# Mutating a minibinder against a Nocardiopsis NUDIX hydrolase

The target is a NUDIX hydrolase from an unclassified Nocardiopsis.

Target sequence: MSDPVIDLCVVLFREDGWVLLGERQNTGFQDGRYAIPGGGLEPGESVAQGAARELYEEVGVTVDPDTLHCAHVTHHRAPNGRTRIGFFFTAPEWEGTPVNREPHLCARLAWKDPDDLPENTIPFAADVIARIRAGERFSAHGWD

Starting binder sequence: MKKKFDKNSSLEEFEELLVEFKDAKNKKEELEALEQIKDFIEARGEEESPRLFSILPTVKSMMKDIKK

Computed backbone of the complex, before any changes:
């Protein structure tokens, strides 16, 4: 069995509780829908370091990886049987203002009310956000 | 209950530990599952499982947060 795929996300909550989402485009997957910004683990970094790196690459804000709080972990078994583990961090603070740094793959960044997410929000992303707000630390998808 | 792991412990065993974390019903069970995950990663080591080793600091941080 090969090592699991590790996905890394930072879920940014603004002071009013709104969450930062990005509308996917030209990715070949869930295009036209809002997702939590994130990406894959690279060699030589911790998952917190990778989450901070992806946040800067996609959104242009800087966080200290040591200040990130891992709020939720997902375990997903894709239809092809490949295991994925997602780490969803929250950040108490960050430097900079969010900007769309990957406009070819992201149509827009937007702050959204987690109590009234757009209908075109990826269901998985909406579920993770709700679980983080409820204080749940783990969820499994595709295992049933 | 507490399993003993080494460099040759299988990734299937790791997945079983994730199921235990998924099935935890309270903070005590969450901590027990996380401790076994920590022990598994430490026993396999960085050279054997660099991707899993990347998780280790976060597992420790989650255990600290739950203990508060």
């Amino acid at each position: 069995m090969s090592d699991p795929v590790i996905d890394l996300c930072v879920v940014l909550f603004r002071e009013d509780g709104w969450v930062l989402l990005g509308e996917r485009q030209n990715t070949g997957f869930q295009d036209g829908r809002y997702a939590i910004p994130g990406g894959g683990l690279e060699p030589g970094e911790s998952v917190a370091q990778g989450a901070a790196r992806e946040l800067y690459e996609e959104v242009g804000v800087t966080v200290d990886p040591d200040t990130l709080h891992c709020a939720h972990v997902t375990h997903h078994r894709a239809p092809n049987g490949r295991t994925r583990i997602g780490f969803f961090f929250t950040a108490p603070e960050w430097e900079g203002t969010p900007v769309n740094r990957e406009p070819h793959l992201c149509a827009r960044l937007a702050w959204k009310d987690p109590d009234d997410l757009p209908e075109n929000t990826i269901p998985f992303a909406a579920d993770v956000i709700a679980r983080i707000r409820a204080g749940e630390r783990f969820s499994a998808h595709g295992w049933d | 209950m507490k399993k003993k792991f080494d460099k040759n412990s299988s990734l299937e065993e790791f997945e079983e530990l994730l199921v235990e974390f998924k099935d935890a019903k309270n903070k005590k069970e969450e901590l027990e599952a996380l401790e076994q995950i920590k022990d598994f990663i430490e026993a396999r080591g960085e050279e054997e499982s660099p991707r899993l080793f990347s998780i280790l600091p976060t597992v420790k941080s989650m255990m600290k947060d739950i203990k508060k």

All structures and binding changes here are computed predictions, with designs compared by a score rather than measured at the bench.

## 1. L18W+T58V

L18W+T58V is a large predicted loss against the starting design. In binder helix 1, the bulky W18 keeps target H75 and I85 but trades target F138 for V73. In helix 3, V58 meets the same target residues as T58 (V47, C70, F87 and F89), with a methyl replacing the hydroxyl. Binder R51 also loses its hydrogen bond to the target P4 backbone. Either mutation could be responsible, and neither is kept.

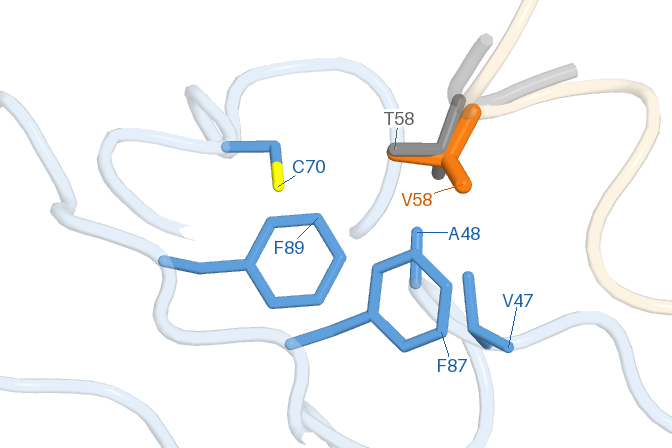
T58V beside target V47, C70, F87 and F89, with the old side chain gray, the new one orange and target residues blue. Here and below, any dashes link polar atoms that lie close in one sampled model; the text follows the consensus of the predictions, so the two can differ.

## 2. E12H+E15I+L18M+V19P

The helix 1 variant E12H+E15I+L18M+V19P is inferior by the score, so the starting design stays. H12 settles against target M1, but I15 cannot make the hydrogen bond that E15 makes to target T83, and M18 loses target I85 and F138. P19 has no lasting target contact, and proline tends to disrupt a helix. Any of these costs may outweigh the added contact.

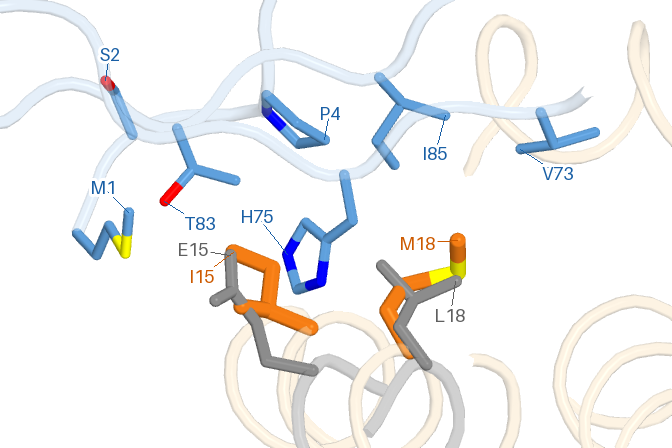
E15I and L18M with nearby target residues, including M1, H75, T83 and I85.

## 3. L11M

L11M leaves predicted binding essentially unchanged and is not kept. In helix 1, leucine lies against target M1 and S2, while methionine retains only M1. Binder E15 also stops resting against target T83. These contacts appear to matter little here.

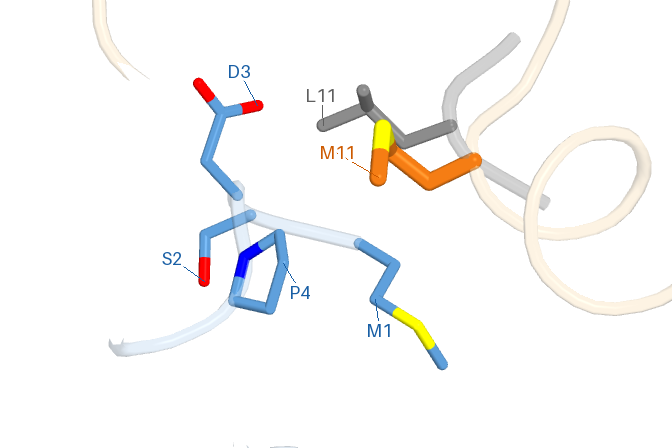
L11M next to target M1, S2, D3 and P4.

## 4. F21A

F21A brings a large predicted gain and becomes the best design so far. Even without the ring, this helix 1 position touches target F138. Around it the contacts shift: binder L34 reaches target F138, K22 adds target S139, and L11 moves from target S2 to P4. Binder L18 gives up target F138, and E15 gives up target M1. A plausible reading is that the phenylalanine crowds target F138, and that alanine lets the helices seat more comfortably.

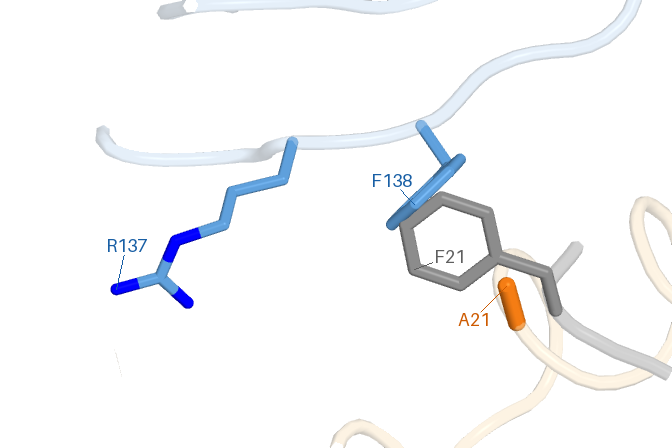
F21A beside target R137 and F138.

## 5. L11M

With A21 in place, L11M again scores level with the best design so far and is set aside. Both side chains touch target M1 and P4, though binder E15 loses a hydrogen bond to target H75. This spot seems to accept either medium-sized hydrophobic residue.

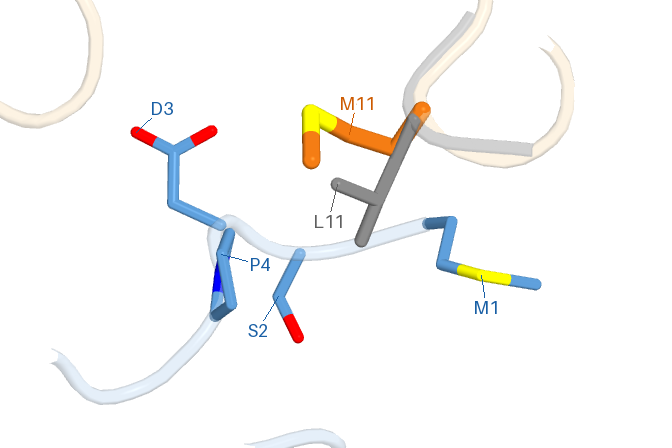
L11M with target residues M1 through P4.

## 6. I66V

I66V makes no appreciable difference to the score, and I66 stays. At this position near the end of helix 3, valine lies against target R137 just as isoleucine does, suggesting that the extra carbon contributes little.

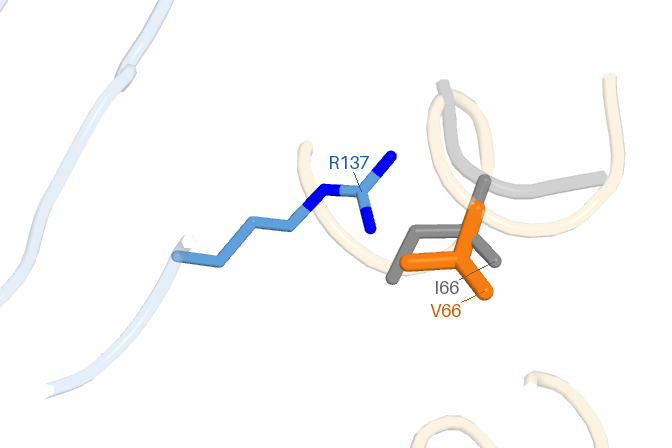
I66V alongside target R137.

## 7. L11M+R51N+S54A+I55M

L11M+R51N+S54A+I55M is superior by the score, and all four mutations carry forward. In helix 3, the shorter, neutral N51 preserves the hydrogen bonds to target D3 and P4 and adds close contact with target P4 and I6. A54 gives up serine's hydrogen bond to the target E45 backbone but keeps the main-chain bond to target V47. M55 exchanges target I6 for I85 while staying on F87, and M11 shifts from target M1 to T83.

Since L11M alone is neutral, the helix 3 mutations probably contribute, perhaps by fitting this largely hydrophobic surface more closely. No single one can be credited.

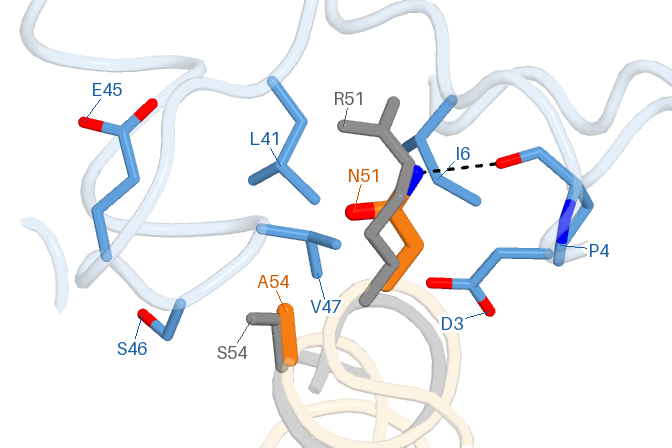
R51N and S54A among target D3, P4, I6, L41, E45, S46 and V47.

## 8. A54S+T58V

A54S+T58V gives a predicted loss and is dropped. S54 has the same contacts as alanine, without recovering the bond to target E45, and V58 keeps the neighbors of T58. Binder L52 even gains a backbone hydrogen bond to target D3, and M62 reaches target R137. The contacts do not explain the result. T58V is shared with variant 1, which casts suspicion on it without isolating it.

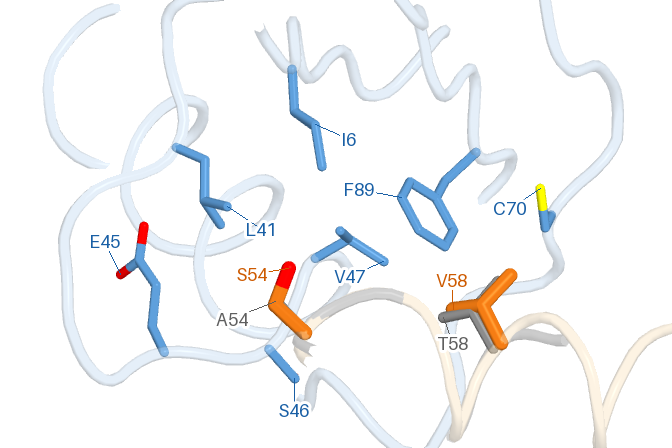
T58V and A54S with target residues including L41, S46, V47, C70 and F89.

## 9. E30A+S49G

By the score, E30A+S49G is far inferior, and neither mutation is kept. E30, in helix 2, forms a salt bridge with target R137 and lies against target F138, whereas alanine has neither the charge nor the reach. Binder E15 also loses its salt bridge to target R77 and its packing against T83. Loop position 49 only grazes target D3 before and after, so removal of the glutamate is the likelier cause.

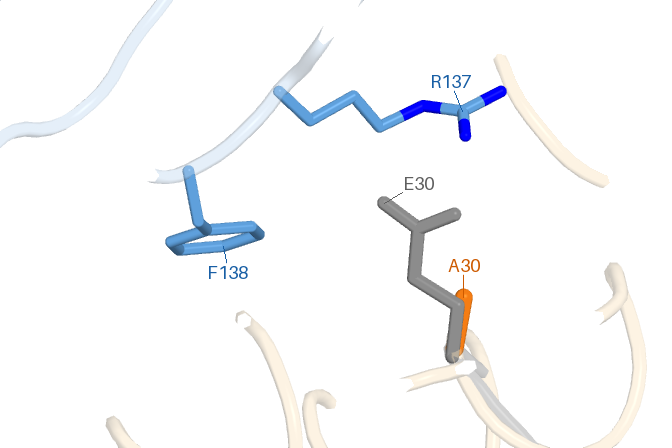
E30A opposite target R137 and F138.

## 10. E15D+V19F

E15D+V19F yields a predicted gain and becomes the best design so far. The shorter D15 keeps the hydrogen bonds to target H75 and T83 and picks up target W143, though the salt bridge to target R77 goes. One turn along helix 1, F19 reaches target H75 and W143, where valine has no lasting contact. Binder L18 also regains target F138. An aromatic ring plausibly suits the histidine and tryptophan it faces, but the two mutations are not tested apart.

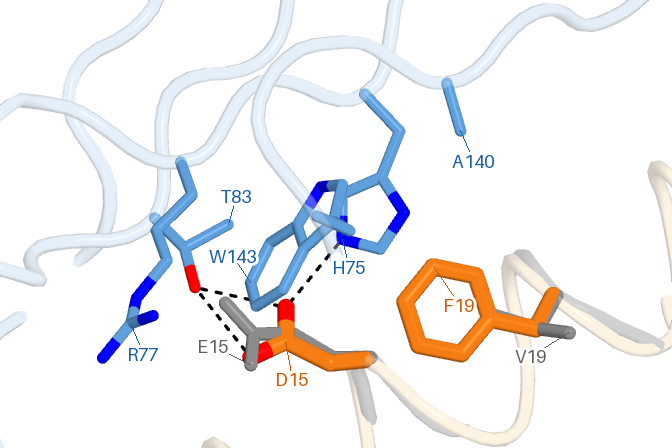
E15D and V19F near target H75, R77, T83 and W143.

## 11. R44Y+T58L

R44Y+T58L scores as inferior and is discarded. Position 44, in helix 2, makes no stable target contact with either side chain. The larger L58 occupies the same pocket of target V47, C70, F87 and F89. Binder S49 and N51 gain hydrogen bonds to target D3, but L18 loses target F138, E30 packs less closely with target R137, and M55 moves from target I85 to V47. Leucine may nudge the binder out of position, although an effect of Y44 on the fold is also possible.

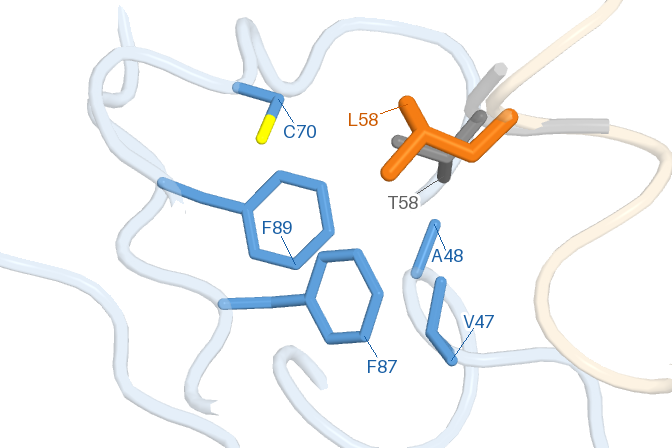
T58L surrounded by target V47, A48, C70, F87 and F89.

## 12. M11L+A21K

With M11L+A21K comes a large predicted loss, so M11 and A21 stay. L11 leaves target T83 for M1 and S2. K21 still touches target F138, but binder E30 loses that residue, K22 loses target S139, and N51 no longer nestles against target P4. Leucine and methionine scored alike at position 11 earlier, which points to K21. As with phenylalanine, a large side chain may not fit here, and its positive charge may be unwelcome near target R137.

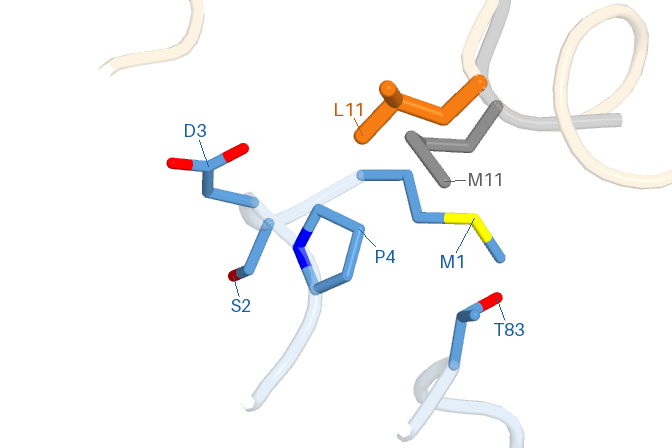
M11L beside target M1, S2, D3, P4 and T83.

## 13. A21F+N51I+T58A+M62P

A21F+N51I+T58A+M62P is far inferior by the score and is rejected. The binder cannot be placed reliably on the target, so there are no new contacts to interpret. Chemistry offers several possible causes: bulk returns at 21, position 51 loses its amide, and 58 shrinks. Proline may also distort helix 3 where M62 had covered target C70, V73 and F138.

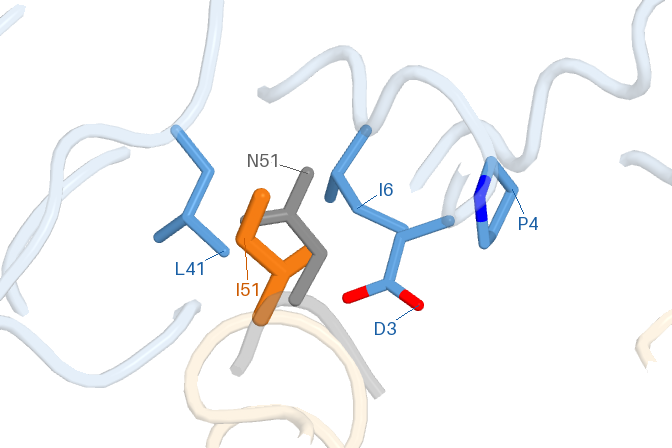
N51I with target D3, P4, I6 and L41.

## 14. D15E+A21F+P57E+T58V

D15E+A21F+P57E+T58V produces a large predicted loss and is not carried forward. In helix 3, P57 only brushes target S46, while E57 touches target V47 and hydrogen bonds to the target A48 backbone. However, V58 loses target V47 and F89, and E15 lacks the hydrogen bonds of D15. Helix 1 loosens further, as M11, L18 and F19 part from target T83, I85 and H75, respectively. Renewed crowding of target F138 by F21 would fit variant 4, though the other mutations may share the blame.

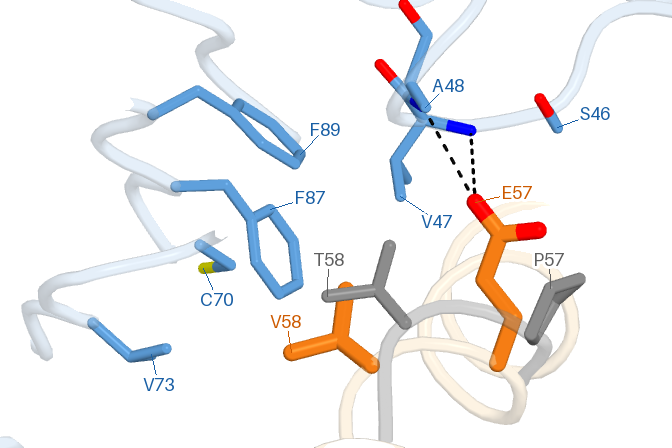
T58V and P57E among target residues including S46, V47, A48, C70, F87 and F89.

## 15. L34W+L52A

L34W+L52A is inferior by the score, leaving the best design so far in place. In helix 2, W34 presses against target F138, which leucine only skims. A52 keeps target P4 and adds a backbone hydrogen bond to target D3, while binder R44 and S49 bond to the target S2 backbone. Meanwhile, binder L18, A21 and K22 lose target I85, F138 and S139, respectively. Bulk near target F138 may displace helix 1, at a cost that new bonds to the target's N-terminus do not repay.

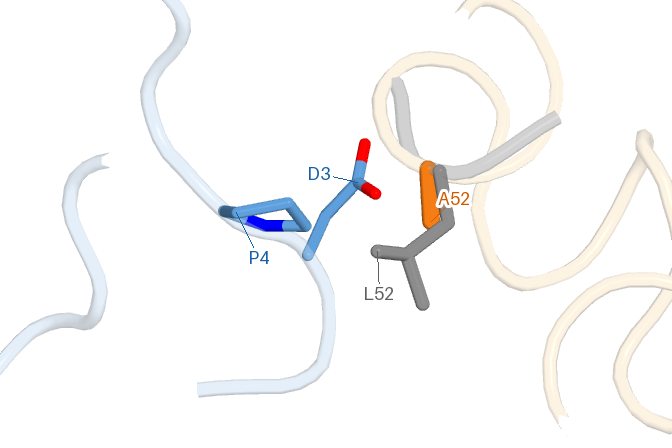
L52A next to target D3 and P4.

## 16. S49G

S49G alone is neutral by the score and is not adopted. This loop position remains in marginal contact with target D3, while binder P50 gains target D3 and M55 gains target I6. Although the background has changed since variant 9, the result strengthens the inference that E30A caused that large predicted loss.

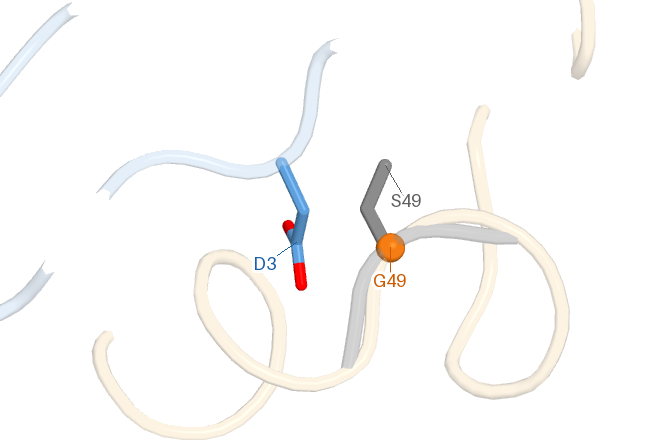
S49G near target D3.

## 17. D15I+F19A+N51R+L52I

For D15I+F19A+N51R+L52I the result is a predicted loss, and none of it is kept. I15 stays against target H75 and W143, but its side chain cannot hydrogen bond, and A19 is too short to reach either ring. R51 loses the hydrogen bonds to target D3 and P4 along with the contact to target I6, while I52 adds a contact with target D3. Binder L18 also slips off target H75 and F138. The cost may be spread across helices 1 and 3.

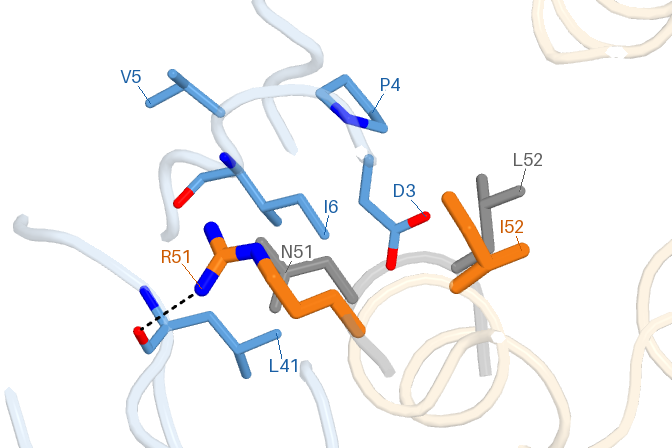
N51R and L52I with target D3, P4, V5, I6 and L41.

## 18. D15I+L17A

D15I+L17A is far inferior by the score and is dropped. Isoleucine again removes the hydrogen bonds to target H75 and T83. Binder M11, L18 and N51 lose their packing against target T83, I85 and P4, respectively. Position 17 has no lasting target contact either way, so L17 may instead support the binder's own fold. Lost polar contacts and a less well supported helix 1 could both contribute.

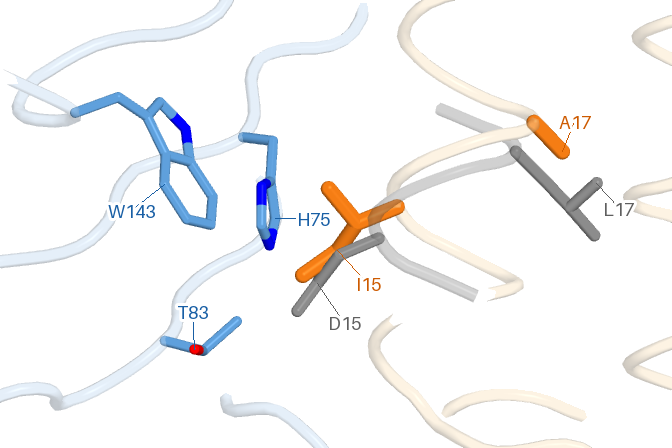
D15I and L17A with target H75, T83 and W143.

## The final design and what the target favors

The best design overall is variant 10, which carries L11M+E15D+V19F+F21A+R51N+S54A+I55M. It shows a large predicted gain over the start, and its interface is modelled with confidence.

Final binder sequence: MKKKFDKNSSMEEFDELLFEAKDAKNKKEELEALEQIKDFIEARGEEESPNLFAMLPTVKSMMKDIKK

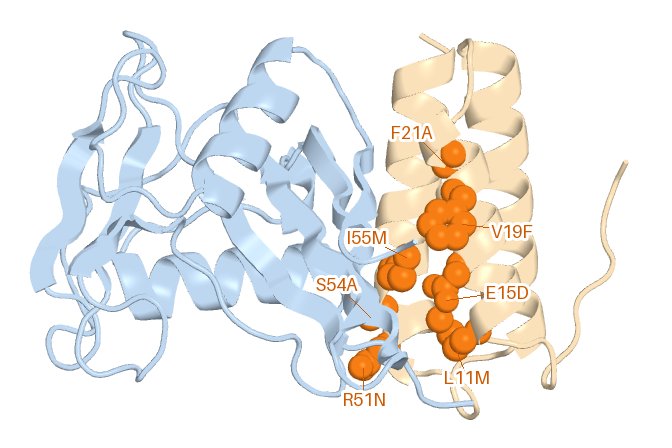
The final complex, with the target pale blue, the binder pale orange and side chains that differ from the start as orange spheres.

Around target R137 and F138, the predictions favor a small residue at binder position 21 and an acid at 30. Alanine at 21 is the only gain traced to a single mutation, while the value of the E30 salt bridge is inferred from variants 9 and 16.

Along helix 1, they favor a short hydrogen-bonding acid at 15, facing target H75 and T83, together with an aromatic ring at 19 against target H75 and W143. Binder L18 and K22 cover target I85 and the F138–A140 stretch. Position 11 appears to accept leucine or methionine.

Along helix 3, the favored combination is a compact polar N51 at target D3 and P4, a small A54 whose backbone bonds to target V47, and a hydrophobic M55 on target I85 and F87. Binder T58 and M62 fill the surface around target C70. Every variant replacing T58 is inferior by the score, though none changes it alone. Positions 49 and 66 tolerate the smaller residues tried.

The predictions argue most clearly against bulk at 21. With less certainty, because the mutations come in groups, they also disfavor removing the acid at 15 or 30, trimming L17, placing tryptophan at 18 or 34, and introducing proline into the helices.